The target is DNA sulfur modification protein DndE.

Target sequence: MIVKQIRLSQKAKERLSRLKSRTGINNWNVLCRWALCYSLKQGTIPANIEFGEESNLEMSWYTFTGENSEIYDSLMIAWCKKMGLETDSKTLAKYFRLNLERGISYLAGTKFITNIDDLLQLVMEG

Starting antibody Fv, with its heavy (H:) and light (L:) chains each numbered sequentially: VH: QVQLVQSGAEVKKPGASVKVSCKASGYTDLIAPVHWVRQAPGQGLEWMGYIVSLLQWTKYAQNFQDRVTMTRDTSISTAYMELSRLRSDDTAVYYCARINVDYKGSQAMAYWGQGTTVTVSS VL: DIVMSQSPSSLSASVGDRVTITCKSSQSVIVPSWGKNGLAWYQQKPGKSPKLLIYWASNRASGVPDRFSGSGSGTDFTLTISSLQPEDFATYYCQQTVTNHTFGQGTKLEIK

Predicted starting complex, target first:
């Protein structure tokens, strides 16, 4: 597993709350999966930023991944290799969070997203 | 190219369930949905729903919502569609279908399984 | 759901004819983020799986002959076969791919 617990910044929690309202998707873990996948697909390395205040929103790795824990491990390792980054546990954890926070920011900023099909079409953009 | 191979024909009695498998070979994208579409004899195509494997997300057509379950086993690149409480009017050919990611954002179904005939009779 | 209505339900034509099939949606199928129509056309021969002909309303799928063309925007769409061949003898379906992916009822093309 990349991290034991996933914690989100207060800004990320606020953005996720808006996404839940706009999409009707009530599960934080579902929205976070979409957010991560969208960020990884951008083909760029997220800026090494400070996240600010931590929120009270947290979930275990297994709540985030569901049945796909090993697939998400492999996905993060493969992404880091593709981007020319190290694949040690510290680097994987760092870039997992950077991509998750960036993905949440990108999806929250996309005004056309009102349901799951909007997300699907956006993530499938080449 | 993507090839989709479905499980064989099924004969079921009313009230039973059927589970159809769809195995992908060749290039696949774990974010791309697997759609299920059925066609009753002499009738048109009817969309049943989709599953997105990596996101563990399903969406079902409203008239199937309470009877259909779509699952997957990503370790063997296989999607499943299970339809419960079968009726005679569930007799149809059931297809799985996938998009071509090279068609940039299009959700058009470029790859189709060969179909699985399900016959529901007493 | 977006209802897709095809016209005609069946059609007889001769080899070499120009054939036109129409599809009308109950609401716009324009995807704002893409600026494109989420509309596809399929061909299905008896006993076979559907074959994708057209995506994004007007783009031919790989391997589809150039006699097949799609046009239209918003709610009104047309599939045209410019010179009908014996192998074009099939049922044709339109589909919106915006949400819930509904199909038209089909148009059976018979050669006569």
């Amino acid at each position: 597993m990349i991290v034991k617990q996933i914690r989100l910044s207060q800004k990320a929690k606020e953005r996720l709350s808006r996404l839940k309202s706009r999409t009707g998707i009530n599960n934080w873990n579902v929205l976070c999966r979409w957010a991560l996948c969208y960020s990884l697909k951008q083909g760029t390395i997220p800026a090494n930023i400070e996240f600010g205040e931590e929120s009270n929103l947290e979930m275990s790795w297994y709540t985030f991944t569901g049945e796909n824990s090993e697939i998400y491990d492999s996905l993060m390792i493969a992404w880091c290799k593709k981007m020319g980054l190290e694949t040690d546990s510290k680097t994987l954890a760092k870039y997992f969070r950077l991509n998750l926070e960036r993905g949440i920011s990108y999806l929250a900023g996309t005004k056309f997203i009102t349901n799951i099909d909007d997300l699907l079409q956006l993530v499938m953009e080449g | 190219q993507v090839q989709l191979v479905q499980s064989g024909a099924e004969v079921k009695k009313p009230g039973a369930s059927v589970k159809v498998s769809c195995k992908a070979s060749g290039y696949t994208d774990l974010i791309a949905p697997v759609h299920w579409v059925r066609q009753a004899p002499g009738q048109g195509l009817e969309w049943m729903g989709y599953i997105v494997s990596l996101l563990q997300w399903t969406k079902y057509a409203q008239n199937f919502q309470d009877r259909v379950t779509m699952t997957r086993d990503t370790s063997i690149s296989t999607a499943y569609m299970e339809l419960s409480r079968l009726r005679s009017d569930d007799t149809a050919v059931y297809y799985c279908a996938r998009i071509n990611v090279d068609y940039k954002g299009s959700q058009a179904m470029a790859y189709w399984g060969q179909g699985t005939t399900v016959t529901v009779s007493s | 759901d977006i209802v897709m209505s095809q016209s005609p339900s069946s059609l007889s034509a001769s080899v070499g004819d120009r054939v036109t099939i129409t599809c009308k949606s109950s609401q716009s199928v324009i995807v704002p983020s893409w600026g494109k129509n989420g509309l596809a056309w399929y061909q299905q021969k008896p006993g076979k799986s559907p074959k994708l002909l057209i995506y994004w309303a007007s783009n031919r799928a790989s391997g589809v002959p150039d006699r097949f063309s799609g046009s239209g925007s918003g709610t009104d769409f047309t599939l045209t076969i410019s010179s009908l061949q014996p192998e074009d003898f099939a049922t044709y379906y339109c589909q919106q791919t915006v949400t819930n992916h509904t199909f038209g009822q089909g148009t059976k093309l018979e050669i006569k």

All structures and outcomes here are a model's predictions, plausible but not verified by measurement.

## Design 1: H:p.Leu54His

H:Leu54, in CDR-H2, rests against target Cys37 and Tyr72, and its backbone hydrogen-bonds to Tyr72. Relative to the starting design, our reference, is H:p.Leu54His a tighter or a looser binder?

Prediction: Much looser, so the reference stays.

The model cannot place this design reliably. Plausibly, a polar ring suits this hydrophobic patch less well than leucine does.

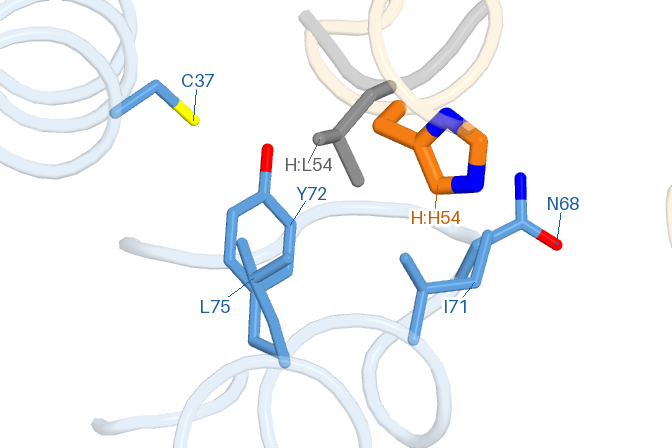
H:p.Leu54His is shown with the old side chain in gray, the new in orange, and target Cys37, Ile71 and Tyr72 in blue. In every panel, a dashed line is a polar contact in that particular model; the text counts only contacts that most of the models share.

## Design 2: H:p.Val52Trp

H:Val52, also in CDR-H2, only grazes target Leu120. Before H:p.Val52Trp goes on an order sheet, does it hurt binding?

Prediction: Yes, binding suffers, and valine stays.

No dependable binding arrangement emerges. Tryptophan may simply be too large for the space.

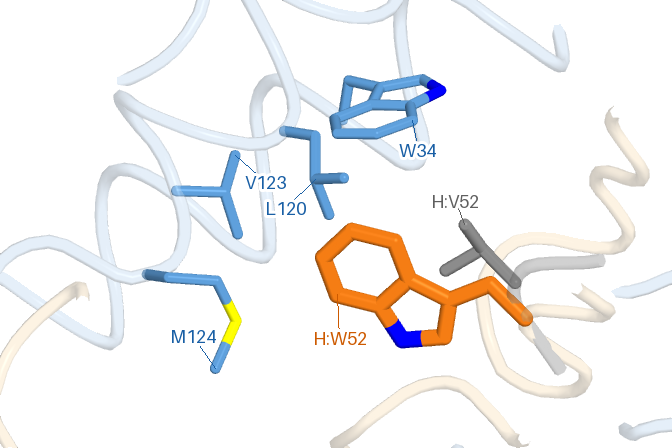
H:p.Val52Trp is shown with target Trp34, Leu120 and Met124.

## Design 3: H:p.Gln107Leu

H:Gln107, in CDR-H3, lies against target Leu120. How does H:p.Gln107Leu change affinity?

Prediction: It probably raises it greatly. This design becomes the reference.

Leucine keeps that contact and adds target Gln121, while L:His101 gains a hydrogen bond to target Asp117. A hydrocarbon side chain likely matches target Leu120 better than a polar amide, which is costly to bury.

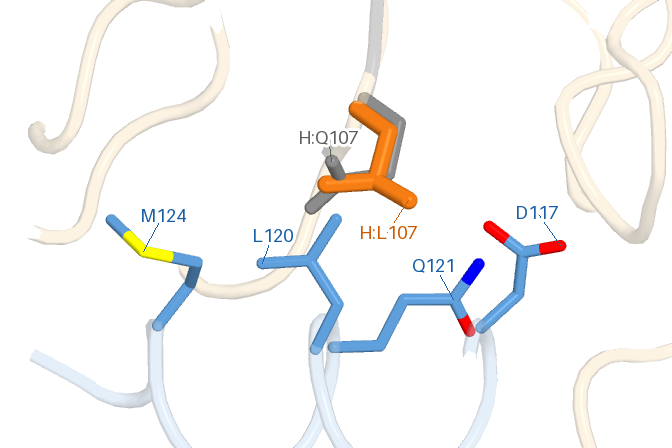
H:p.Gln107Leu appears beside target Leu120, Gln121 and Met124.

## Design 4: H:p.Pro33Leu + L:p.Pro32Asn

H:Pro33 in CDR-H1 touches target Leu120, and L:Pro32 in CDR-L1 touches target Phe112. What is the binding consequence of H:p.Pro33Leu + L:p.Pro32Asn?

Prediction: Greatly reduced binding. Both prolines stay.

The new residues keep the same partners, so contacts do not explain the loss. Proline restricts the backbone and may hold these loops in shape, but neither change can be blamed individually.

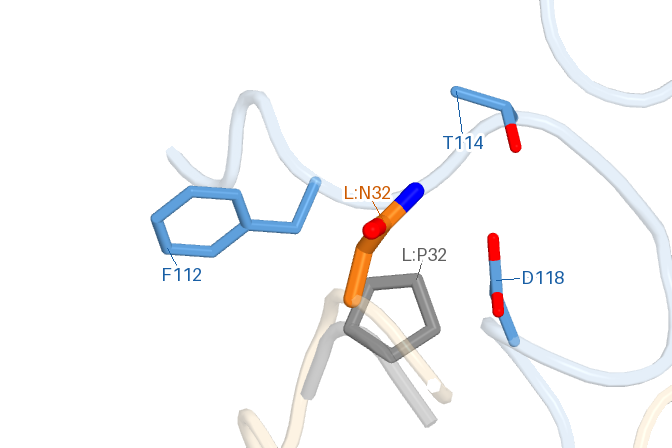
L:p.Pro32Asn is shown with target Phe112, Thr114 and Asp118.

## Design 5: L:p.Ser33Asp

L:Ser33, in CDR-L1, brushes target Phe112, Asp118, Gln121 and Leu122. Should L:p.Ser33Asp be considered a gain-of-binding change?

Prediction: No, it loses binding, and serine stays.

Aspartate settles against target Phe112, and CDR-H2 gains contacts with target Ile71 and Gly66. The likely cost is a negative charge near target Asp118 and its hydrophobic neighbors.

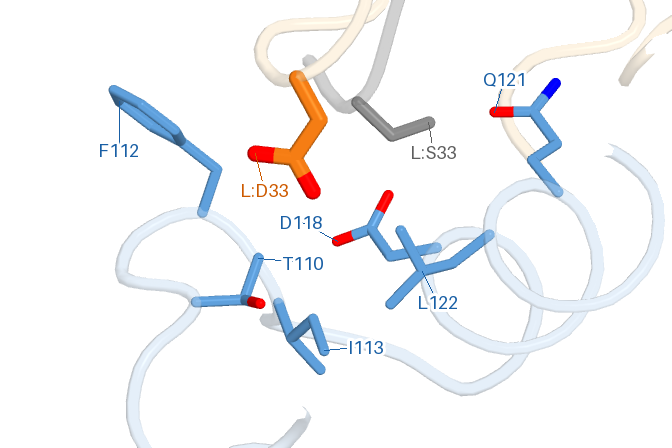
L:p.Ser33Asp appears among target Phe112, Asp118, Gln121 and Leu122.

## Design 6: H:p.Leu30Thr + L:p.Thr97Lys

H:Leu30 in CDR-H1 just reaches target Ile71, and the backbone of L:Thr97 in CDR-L3 hydrogen-bonds to target Gln121. Does H:p.Leu30Thr + L:p.Thr97Lys bind more tightly or more loosely than the reference?

Prediction: Far more loosely. Neither change is kept.

H:Thr30 makes no lasting target contact, L:Lys97 keeps the backbone bond, and the heavy chain gains some packing elsewhere. These contacts leave so large a loss unexplained.

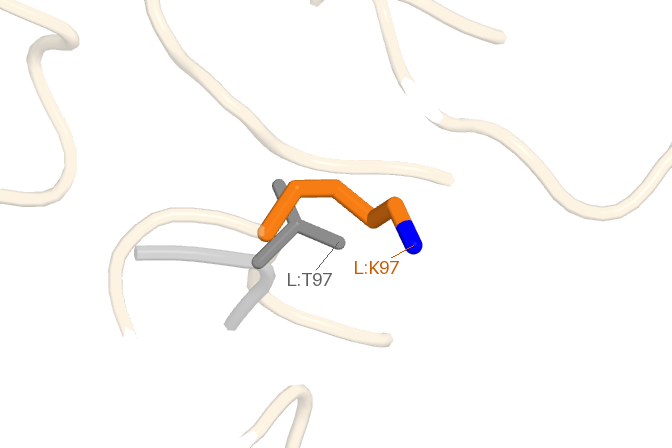
L:p.Thr97Lys is shown with no target residue near enough to draw.

## Design 7: L:p.Trp34Asn

L:Trp34, in CDR-L1, leans on target Glu125. If you order L:p.Trp34Asn, should you expect binding to suffer?

Prediction: No, the change helps. It joins H:Leu107 in the reference.

Asparagine still touches target Glu125 and now hydrogen-bonds to it, as does L:Ser33. H:Leu107 reaches target Met124, H:Gly105 replaces L:Thr97 in bonding to target Gln121, and H:Tyr50 and L:His101 lose their bonds to target Asp117. A small amide probably suits the glutamate better than a bulky ring, though the wider rearrangement may contribute.

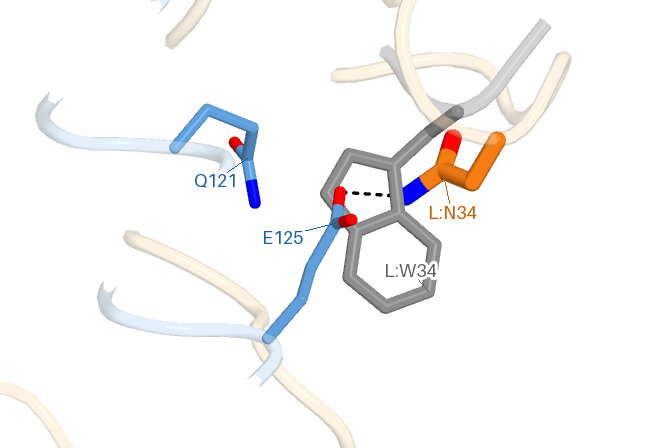
L:p.Trp34Asn is shown with target Gln121 and Glu125.

## Design 8: H:p.Ala32Met

H:Ala32, in CDR-H1, makes only glancing contact with target Met124. What does H:p.Ala32Met do to affinity?

Prediction: It probably lowers it, so alanine stays.

Methionine's contact is just as marginal. Elsewhere, despite some added packing, H:Arg72 loses its salt bridge to target Glu67, and contacts with target Lys41 and Ile71 disappear. The extra bulk may shift the loop without gripping anything itself.

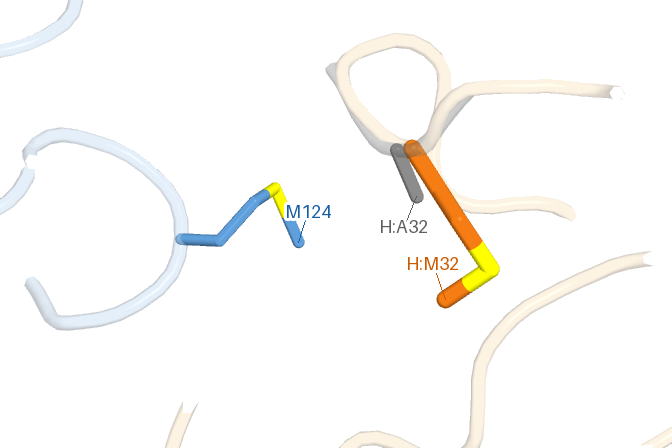
H:p.Ala32Met appears beside target Met124.

## Design 9: H:p.Pro33Leu + H:p.Leu54Ala

H:Pro33 meets target Leu120. H:Leu54 sits against target Cys37 and Tyr72, with backbone hydrogen bonds to Asn68 and Tyr72. How would you summarize the effect of H:p.Pro33Leu + H:p.Leu54Ala?

Prediction: Sharply reduced binding. The reference stands.

H:Leu33 still meets target Leu120, but H:Ala54 retains only the backbone bond to target Tyr72. Alanine is probably too short to cover the patch, although removing the proline could also matter.

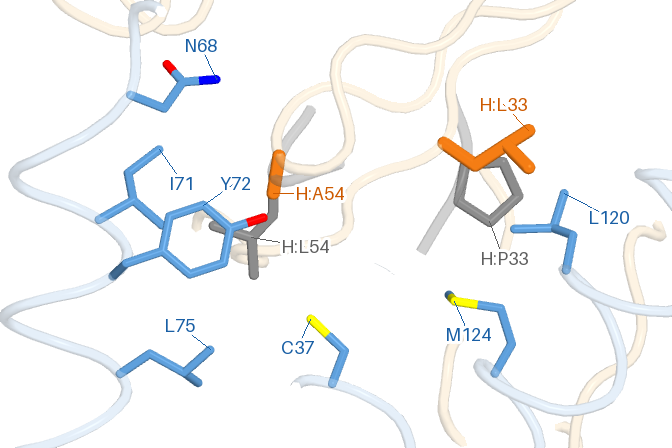
H:p.Pro33Leu + H:p.Leu54Ala is shown with target Cys37, Asn68, Tyr72 and Leu120.

## Design 10: H:p.Tyr50Thr + H:p.Leu107Val

H:Tyr50 in CDR-H2 contacts target Leu120, while H:Leu107 spans target Leu120, Gln121 and Met124. Does H:p.Tyr50Thr + H:p.Leu107Val count as a gain-of-binding design?

Prediction: No, it loses a great deal of binding and is set aside.

Threonine has no stable target contact, and valine only skims target Gln121 and Met124. Both shorter side chains let go of target Leu120, a likely cause of the loss, though their shares cannot be separated.

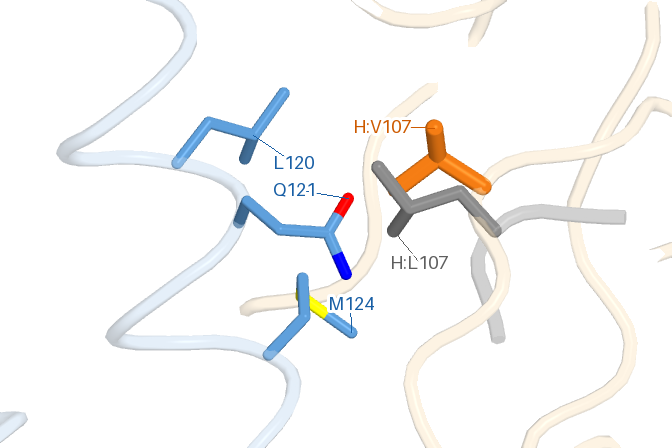
H:p.Leu107Val appears with target Leu120, Gln121 and Met124.

## Design 11: H:p.Leu55Glu

H:Leu55, in CDR-H2, nestles against target Arg33, Trp34 and Cys37, and its backbone hydrogen-bonds to Arg33. Is H:p.Leu55Glu a tighter or a looser binder than the reference?

Prediction: Much looser, so leucine stays.

Glutamate forms a salt bridge with target Arg33 but gives up the backbone bond and the Trp34 and Cys37 contacts. Its loop neighbors lose hydrogen bonds to target Thr65, Asn68 and Tyr72. The charge pair apparently cannot repay the lost packing and disturbed loop.

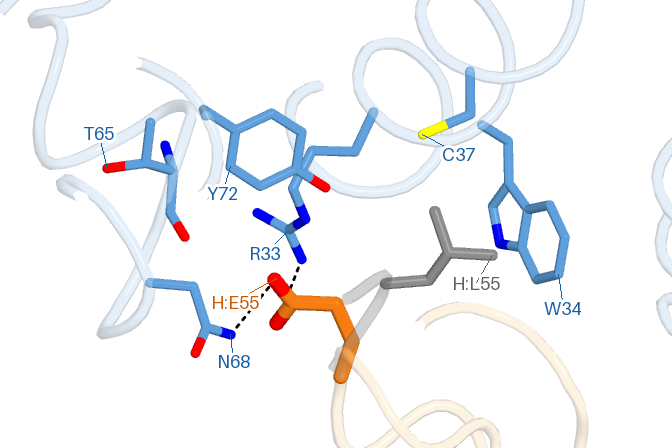
H:p.Leu55Glu is shown with target Arg33, Trp34 and Cys37.

## Design 12: H:p.Ile31Leu + H:p.Val52Ile

H:Ile31 in CDR-H1 touches target Cys37, Lys41 and Met124, while H:Val52 scarcely reaches target Leu120. Before you order H:p.Ile31Leu + H:p.Val52Ile, does the pair hurt binding?

Prediction: No, it helps greatly. Both changes enter the reference.

H:Leu31 trades target Lys41 for Val123, and H:Ile52 meets target Trp34. H:Pro33 moves from target Leu120 to Met124, and H:Trp57 picks up target Ile25. Modest reshaping of hydrophobic side chains seems to improve the fit, with the credit belonging to the pair.

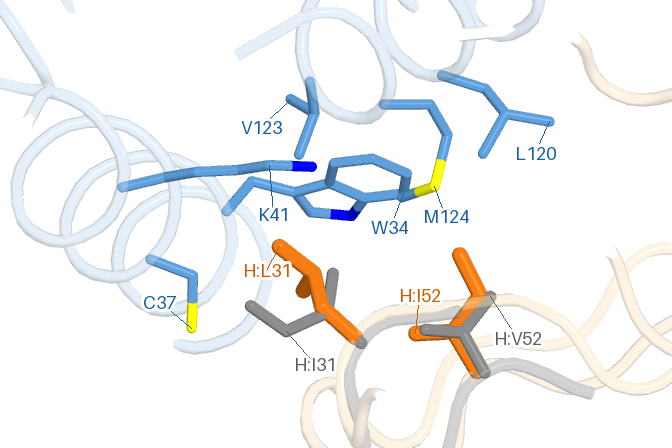
H:p.Ile31Leu + H:p.Val52Ile appears among target Trp34, Cys37, Val123 and Met124.

## Design 13: L:p.Ser33Ile

L:Ser33 now rests on target Phe112 and hydrogen-bonds to target Glu125. How does L:p.Ser33Ile change affinity?

Prediction: It probably leaves it about the same, and serine stays.

Isoleucine loses the hydrogen bond but contacts target Phe112, Gln121 and Leu122. The added packing may offset the missing bond.

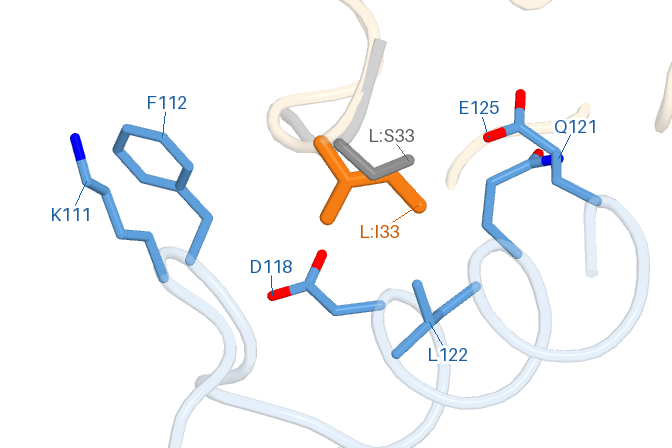
L:p.Ser33Ile is shown with target Phe112, Gln121, Leu122 and Glu125.

## Design 14: L:p.Ser33Tyr

Starting again from L:Ser33, with its target partners Phe112 and Glu125, should L:p.Ser33Tyr be considered a gain-of-binding change?

Prediction: No, it is roughly neutral. The reference stands.

Tyrosine touches target Phe112, Gln121, Leu122 and Glu125, hydrogen-bonding to Glu125 and the Gln121 backbone. L:Lys36 adds a salt bridge to target Glu125. The contacts alone do not explain the tie, but the new bonds may merely replace bonds to water.

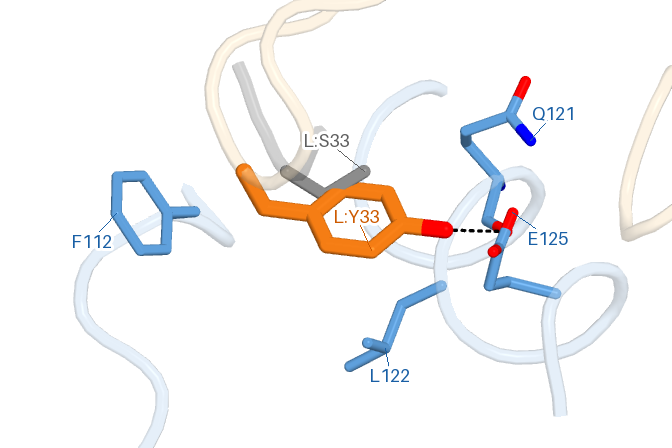
L:p.Ser33Tyr is shown with target Phe112, Gln121, Leu122 and Glu125.

## What the predictions favor

Design 12 is the best overall, predicted to bind far better than the start. It carries H:p.Ile31Leu + H:p.Val52Ile + H:p.Gln107Leu + L:p.Trp34Asn.

Final sequence: VH: QVQLVQSGAEVKKPGASVKVSCKASGYTDLLAPVHWVRQAPGQGLEWMGYIISLLQWTKYAQNFQDRVTMTRDTSISTAYMELSRLRSDDTAVYYCARINVDYKGSLAMAYWGQGTTVTVSS VL: DIVMSQSPSSLSASVGDRVTITCKSSQSVIVPSNGKNGLAWYQQKPGKSPKLLIYWASNRASGVPDRFSGSGSGTDFTLTISSLQPEDFATYYCQQTVTNHTFGQGTKLEIK

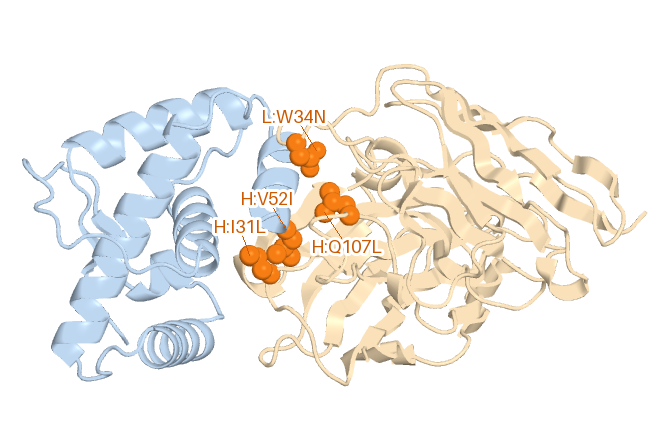
The final complex shows the target in pale blue, the binder in pale orange, and side chains that differ from the start as orange spheres.

The predictions favor medium-sized hydrophobic side chains against DndE's helices. H:Leu54 and H:Leu55 cover target Trp34, Cys37 and Tyr72 while making backbone hydrogen bonds. H:Leu107 covers target Leu120, Gln121 and Met124, and the H:Leu31 and H:Ile52 pair extends the packing. The aromatic H:Tyr50 and H:Trp57 add contact, and H:Lys59 and H:Arg72 form salt bridges to target Asp117 and Glu67, though no design isolates their contributions.

In the light chain, the predictions favor a small hydrogen-bond donor, L:Asn34, facing target Glu125. L:Ser33 tolerates isoleucine or tyrosine but fares worse as aspartate.

They disfavor polar or charged replacements for H:Leu54 and H:Leu55, and much bulkier side chains at H:32 or H:52. On the less direct evidence of paired changes, they also favor keeping H:Pro33, L:Pro32, H:Leu30 and L:Thr97, and avoiding shorter side chains at H:Tyr50 and H:Leu107.